The surface this binder covered on its target, a GrpB family protein from Bacillales, ran from a tryptophan-rich stretch near the N-terminus, across strands and loops bearing hydrophobic side chains and arginines, to a group of helices with further aromatic residues.

Target sequence: MKEHDESNWPVWATEKIEIKAYDPNWIEKGTYEIIKLRELLSEFRVSEIEHIGSTSIPNLPAKPIIDMMAKINSFGDLAKIIERLEAENWSYVPKELDGREWRRFFVKVKDNKRECHLHLMLEDDEEHWEKQIKFRNKLREQPRLAQQYAELKRKLAAKTNDDREAYTEAKTDFVKSVLELN

The starting design was a 70-residue minibinder: MTPEEQFEKDKKEIFERLKDFLPQFGLSDKEIMKLADKVRSFDAPAELFRKWAPLYVPVVLEELNGGFIF

Here is the predicted structure of the unmutated complex.
Amino acid sequence: MKEHDESNWPVWATEKIEIKAYDPNWIEKGTYEIIKLRELLSEFRVSEIEHIGSTSIPNLPAKPIIDMMAKINSFGDLAKIIERLEAENWSYVPKELDGREWRRFFVKVKDNKRECHLHLMLEDDEEHWEKQIKFRNKLREQPRLAQQYAELKRKLAAKTNDDREAYTEAKTDFVKSVLELN
Amino acid sequence: MTPEEQFEKDKKEIFERLKDFLPQFGLSDKEIMKLADKVRSFDAPAELFRKWAPLYVPVVLEELNGGFIF
């Protein structure tokens, strides 16, 4: 018998999530989950909630995780937000594990699978917010960029140890080049 | 054992667990050791660290993607 409960880690934590062909239901699910989050967080001052990441881009293959970001005026109500979200199958990723001061990070699990990620951000942190919106909108507007990104992601997912660092850098460079577009 | 000694023991166990299953994602030993250094710098009470360990997986996977949500 293993010494800690970690020996019985939930399937959602250790399951490899594979890139799937684009599923148009991802957009519908993003819309649905945003509506649910607005209801769950209605007593807090959340001003905007957006579907972001690869599942928010039509015709882009992606891991089937719905990433969402939300603007909040402060993290002062975080303990209450954690309690509210945990009642609906969200788990708070402690700031100490996440290591990012600019967000508070939550994971929603359904049927033993990671379904959604929520990135709470401060209203005055325009840098992180605008980067997500710009990248999403550019790939929505330019199918050629979305196709280039899909190819990079497939190559990264297929690569062995020796090549992975090069493709991760290529992905980083691609993201930066998109963010530099007018 | 002091709480500090137990905390260091728990961090080592989490590190070994990550080393055990991260190779199935195609990571090199070098990449795993780079992530391990971030885990070893983590500072939290030991009982919370054990509770939180499965939640670290999505953070690790994001780091492997260059730290971007995209």

The binder's third helix lay across the middle of that surface, its first helix reached the target's N-terminal stretch, and its hydrophobic tail rested against target residues including Gln132, Phe135 and Val175. All structures and binding changes described here are computational predictions rather than experimental observations. Each mutant was built on, and compared with, the best design up to that point, which I'll call the working design.

The first mutant combined E13D and G67K. The binder's Glu13, in helix 1, had packed against target His4, while Gly67 in the tail only grazed target Arg100. Predicted binding was reduced, and the mutant could not be placed reliably on the target. The shorter aspartate may have fallen short of His4, or lysine may have restricted the tail and brought positive charge near Arg100.

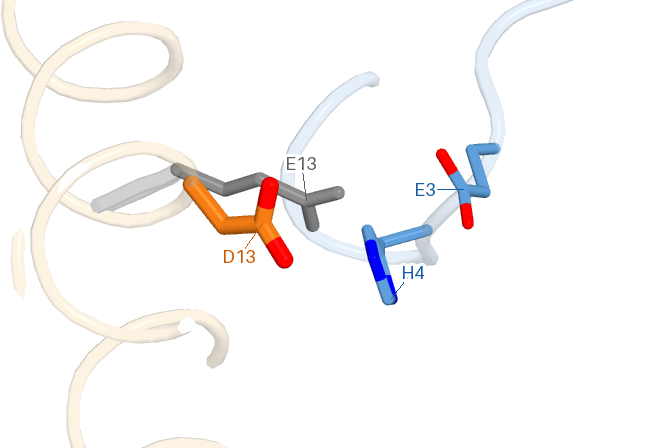
E13D, overlaid on the earlier design's pose near target Glu3 and His4, with the old side chain in gray, the new one in orange and target residues in blue. Dashes in these pictures mark polar contacts in a single prediction; the text goes by what most predictions agree on, which may be fewer bonds.

N65L replaced an asparagine at the end of the binder's helix 3 that lightly touched target Lys63, Leu156 and Lys171. The mutation was computed to be unfavorable. No dependable pose emerged, but a purely hydrophobic side chain plausibly suited a spot between lysines less well than an amide able to accept hydrogen bonds.

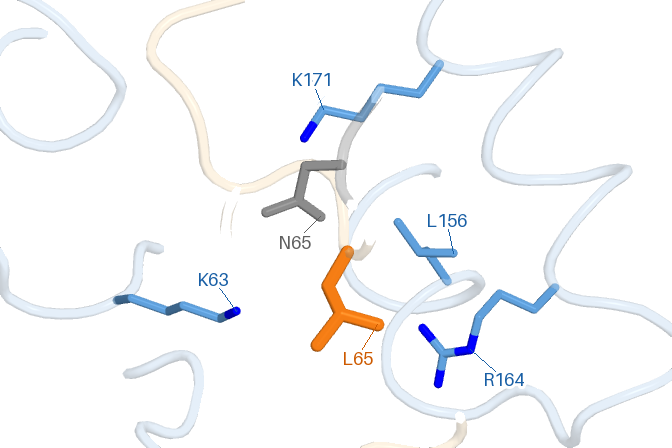
N65L superimposed on the earlier pose, with target Lys63, Leu156, Arg164 and Lys171.

Q24N shortened a helix 1 glutamine that brushed target Thr14 and Lys16. Predicted binding was essentially unchanged, and the mutation was not kept. Asparagine made the same faint contacts, suggesting that amide length mattered little here, although the binder's Phe42 lost its packing against target Leu97.

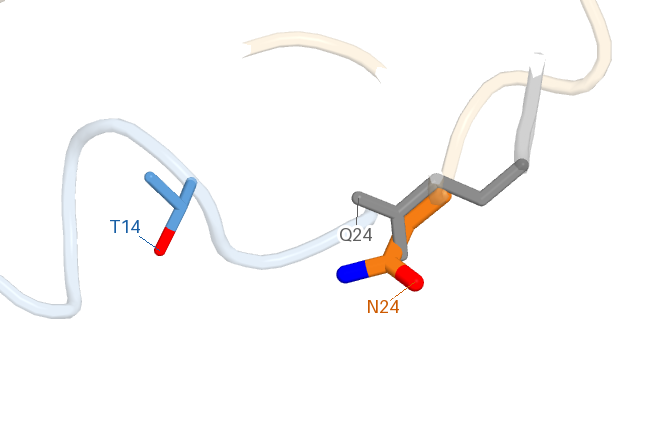
Q24N beside target Thr14.

L27S and D29K came together. The binder's Leu27, in the loop after helix 1, had rested on target Arg164, and Asp29 at the start of helix 2 had skimmed target Asn161. The pair was predicted to diminish binding and left the bound arrangement uncertain. Serine offers little surface to pack along an arginine, and lysine is generally less suited than aspartate to a helix's first turn, so either could have contributed.

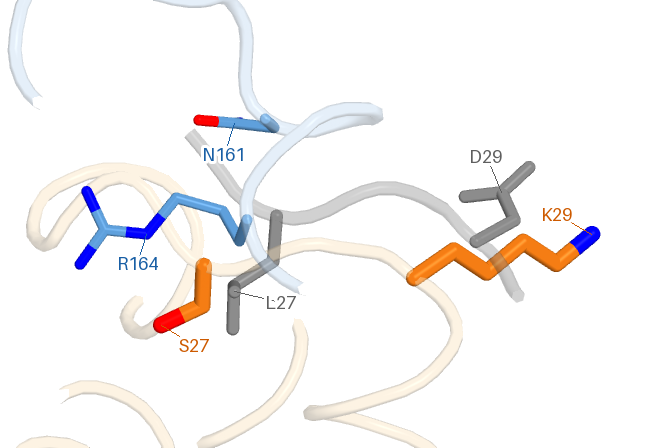
L27S and D29K with target Asn161 and Arg164.

F49I and E62R both altered helix 3, where Phe49 had packed against target Leu97. The binder's Glu62 had formed salt bridges with target Arg100 and Arg103, despite lying near target Asp98. Predicted binding was sharply reduced, with no trustworthy pose. Turning attraction to those arginines into repulsion seemed the likeliest cause, though this mutant could not separate that from the loss of the phenyl ring.

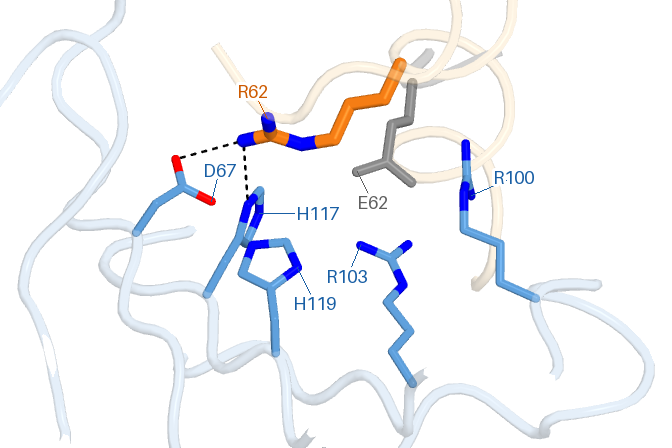
E62R among target Asp67, Arg100, Arg103, His117 and His119.

Y56R exchanged a helix 3 tyrosine that also lay against target Leu97. It was computed to be unfavorable, and its new contacts could not be established. The leucine was probably better covered by a broad aromatic ring than by a flexible, charged side chain.

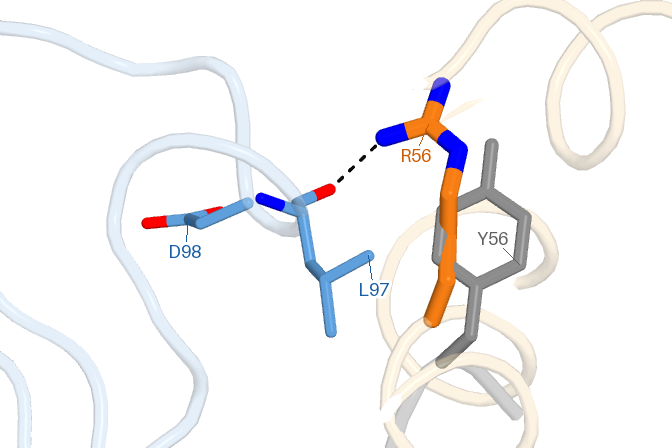
Y56R next to target Leu97 and Asp98.

In I14H, the residue replaced was a helix 1 isoleucine in marginal contact with target Trp9. Predicted binding was reduced, and the mutant had no well-defined placement. So faint a contact hardly explained the result; perhaps isoleucine helped hold the binder's own helices together.

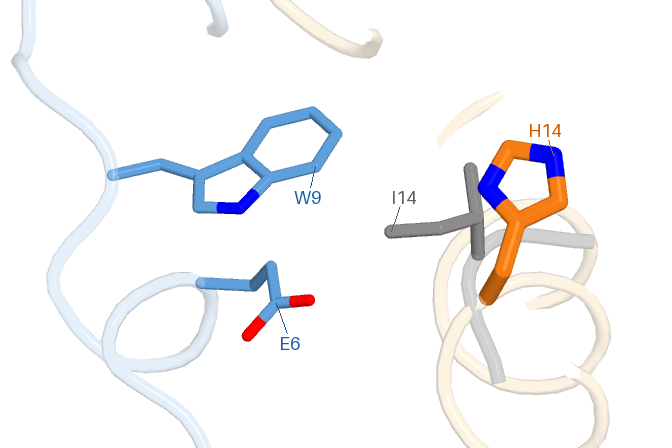
I14H laid over the earlier pose, near target Glu6 and Trp9.

V59Y enlarged a helix 3 valine that sat against target Asp98 and Phe105. This was predicted to diminish binding. There was no reliable complex to inspect, but tyrosine was likely too bulky for a space where the helix lay close to the target.

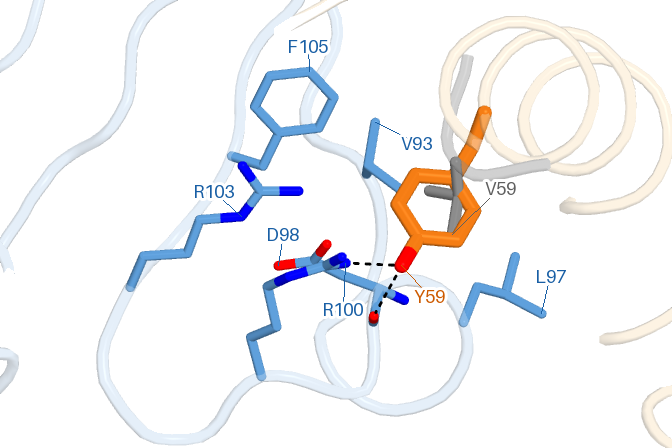
V59Y surrounded by target Val93, Leu97, Asp98, Arg100, Arg103 and Phe105.

W52N put a small amide in place of a helix 3 tryptophan that had covered target Pro94 and Leu97. Predicted binding was improved, and this mutant became the working design. Asn52 retained only the Pro94 contact. Elsewhere, the binder's Ala44 gained packing against target Glu96 and its Asn65 against target Lys171, while its Phe42 left Leu97. Removing the large indole may have let the binder settle more comfortably across the whole site.

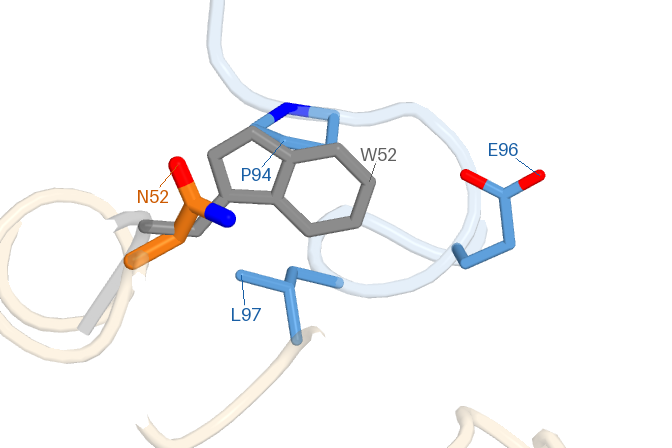
W52N with target Pro94, Glu96 and Leu97.

N65Q lengthened the binder's Asn65, which now both packed against and hydrogen-bonded to target Lys171. The mutation was computed to be roughly neutral, so asparagine stayed. Glutamine kept a hydrogen bond to Lys171 and added one involving the backbone, while the binder's Phe68 traded target Thr172 for Lys131, Gln132 and Phe135. Taken with N65L, this suggested that the position needed a polar group more than a particular length.

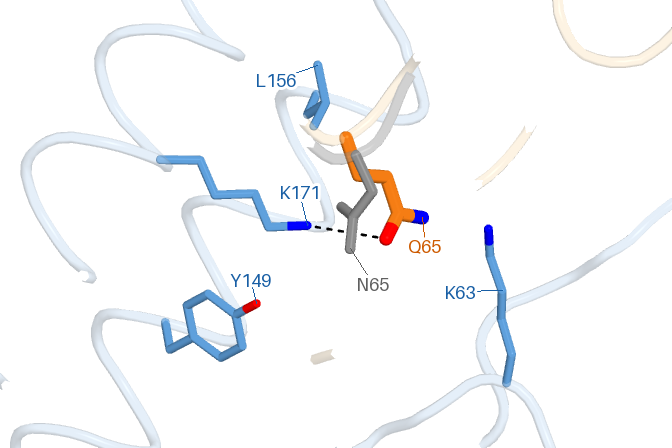
N65Q near target Lys63, Tyr149, Leu156 and Lys171.

D20F replaced a helix 1 aspartate that had no consistent contact with the target. Predicted binding was about the same, and the working design kept aspartate. The new ring packed against target His4, but the binder's Asn65 lost its packing on target Lys171, so a gain at one edge may have been offset at another.

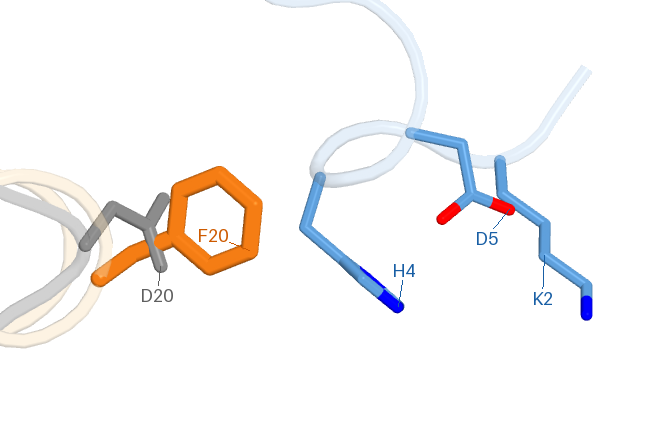
D20F alongside target Lys2, His4 and Asp5.

P58W changed the helix 3 proline nestled against Phe105, Val107 and Arg114 on the target's strands. It was computed to be strongly unfavorable, and no convincing pose was found. Proline is compact and shapes the local backbone, so tryptophan probably overfilled the site and may also have altered the helix.

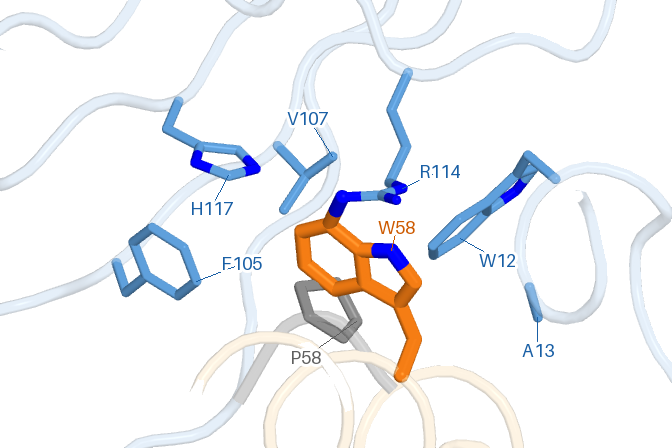
P58W amid target Trp12, Ala13, Phe105, Val107, Arg114 and His117.

Another mutant paired E31D with F49I. The binder's Glu31, in helix 2, had made a salt bridge to target Arg164, and its Phe49 still touched target Leu97. Predicted binding was reduced. Ile49 preserved the leucine contact, whereas Asp31 scarcely reached Arg164, against which the binder's Leu64 now packed. The lost salt bridge was the more visible explanation, although a cost from F49I could not be excluded.

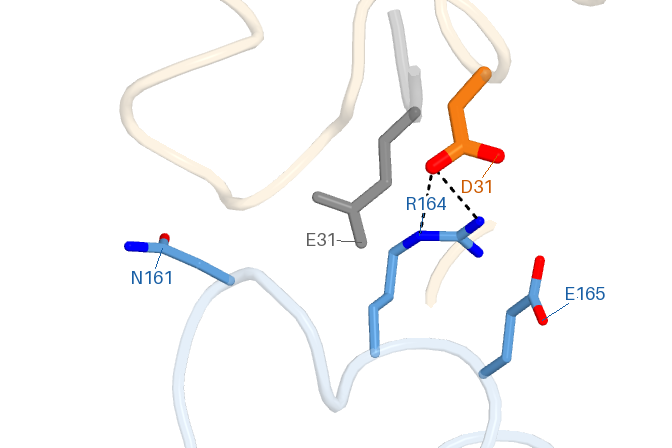
E31D with target Asn161, Arg164 and Glu165.

L61E introduced an acid in helix 3, where leucine had made only glancing contact with target Arg114. It was predicted to boost binding and joined W52N in the working design. Glu61 formed a salt bridge with Arg114, and the gain likely came from giving that arginine a complementary charge. The binder's Gln24 also picked up a hydrogen bond to the backbone of target Ala13 and packing against target Lys16, while its Pro58 lost packing on target Val107.

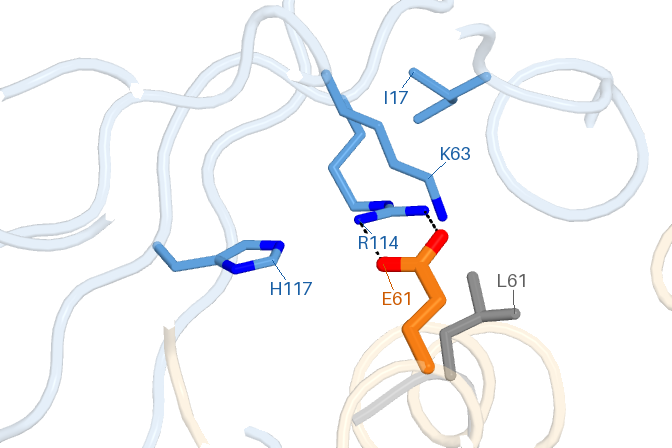
L61E among target Ile17, Lys63, Arg114 and His117.

E31V was tested alone, replacing the binder glutamate that packed against target Asn161 and paired with target Arg164. The change was computed to be unfavorable. Valine lay against target Glu165 instead, the backbone hydrogen bond between binder Gly26 and Arg164 disappeared, and binder Gln24 stopped packing on target Lys16. Both substitutions at position 31 were consistent with a need for negative charge on a side chain long enough to reach the arginine.

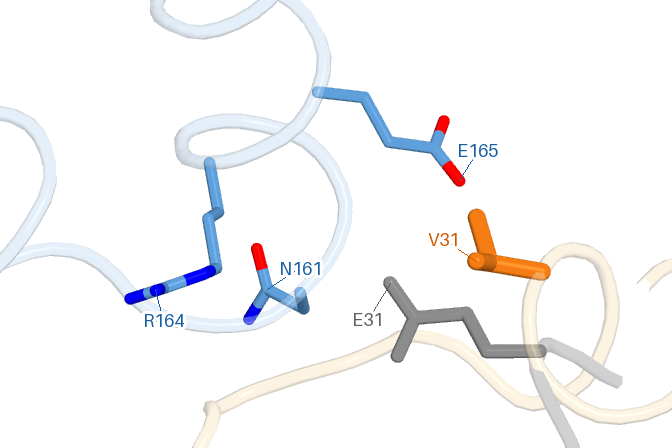
E31V beside target Asn161, Arg164 and Glu165.

Y56W and P58R were combined in helix 3, where Tyr56 had contacted target Leu97 and Pro58 had contacted target Phe105 and Arg114. Predicted binding was greatly reduced. Trp56 stayed on Leu97. Arg58 packed against target Trp12 and Arg114 and hydrogen-bonded to the backbone of target Ala13, but it gave up Phe105 and put its positive charge close to Arg114. Repulsion and crowding probably outweighed the new contacts, in keeping with P58W, though the effect of Y56W was not isolated.

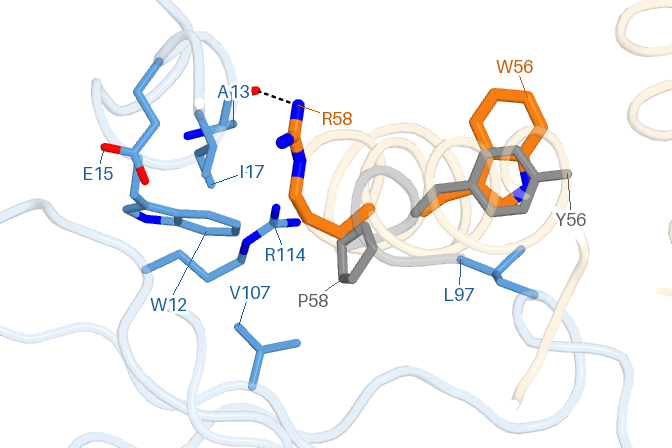
P58R and Y56W with target residues including Trp12, Ala13, Leu97, Val107 and Arg114.

F21L and F42N replaced two binder phenylalanines: Phe21 in helix 1 had packed against target Trp9, and Phe42 in helix 2 against target Gly99. Together they were predicted to boost binding substantially, and both were kept. Leu21 still packed on Trp9, while Asn42 only brushed target Glu96 and Gly99. The binder's Asp20 gained a hydrogen bond to Trp9, and its Pro58 regained target Val107. Smaller side chains may have allowed a closer fit, but these modest contact changes did not fully explain so large a gain, and neither mutation could be credited alone.

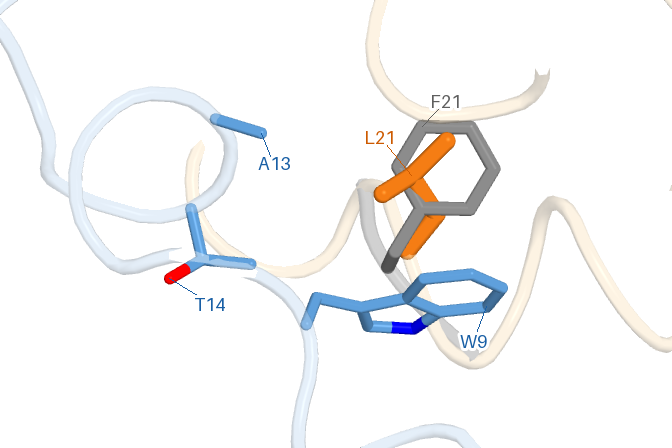
F21L near target Trp9, Ala13 and Thr14.

The best design overall carried F21L, F42N, W52N and L61E. Its predicted binding was greatly improved over the starting design, and its interface was modelled with confidence.

Final sequence: MTPEEQFEKDKKEIFERLKDLLPQFGLSDKEIMKLADKVRSNDAPAELFRKNAPLYVPVVEEELNGGFIF

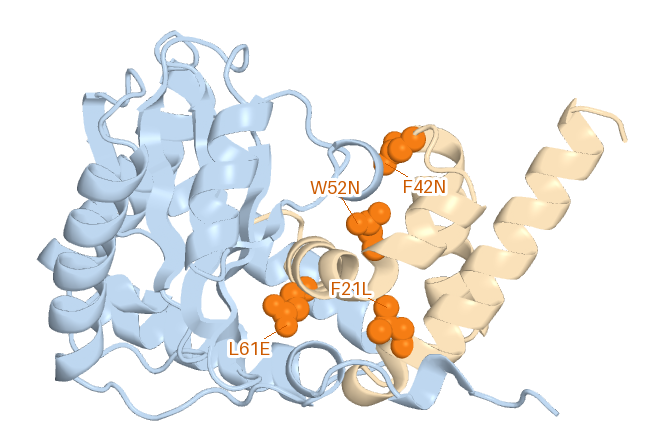
The whole final complex, with the target in pale blue, the binder in pale orange and the side chains that differ from the start as orange spheres.

For this target, the predictions favored a closely fitting hydrophobic face on helix 3: compact Pro58 and Val59 against target Phe105, and aromatic Tyr56 over target Leu97. The binder's Pro54 and Leu55 extended that face toward target Trp12, and its Phe68, Ile69 and Phe70 covered the region around target Gln132 and Val175, although those positions were never varied. Around this core, the predictions favored glutamates facing the target's arginines, with Glu31 at Arg164, Glu61 at Arg114, Glu62 at Arg100 and Arg103, and the untested Glu63 at Arg100. Either amide served at binder position 65, beside target Lys171.

Larger side chains were not automatically better. Asparagine was preferred to tryptophan at binder position 52, and leucine at 21 together with asparagine at 42 was preferred to phenylalanine at both. The changes to avoid, on these predictions, were bulk at 58 or 59, arginine at 56, leucine at 65, histidine in place of Ile14, and any that shortened, neutralized or reversed a glutamate paired with a target arginine.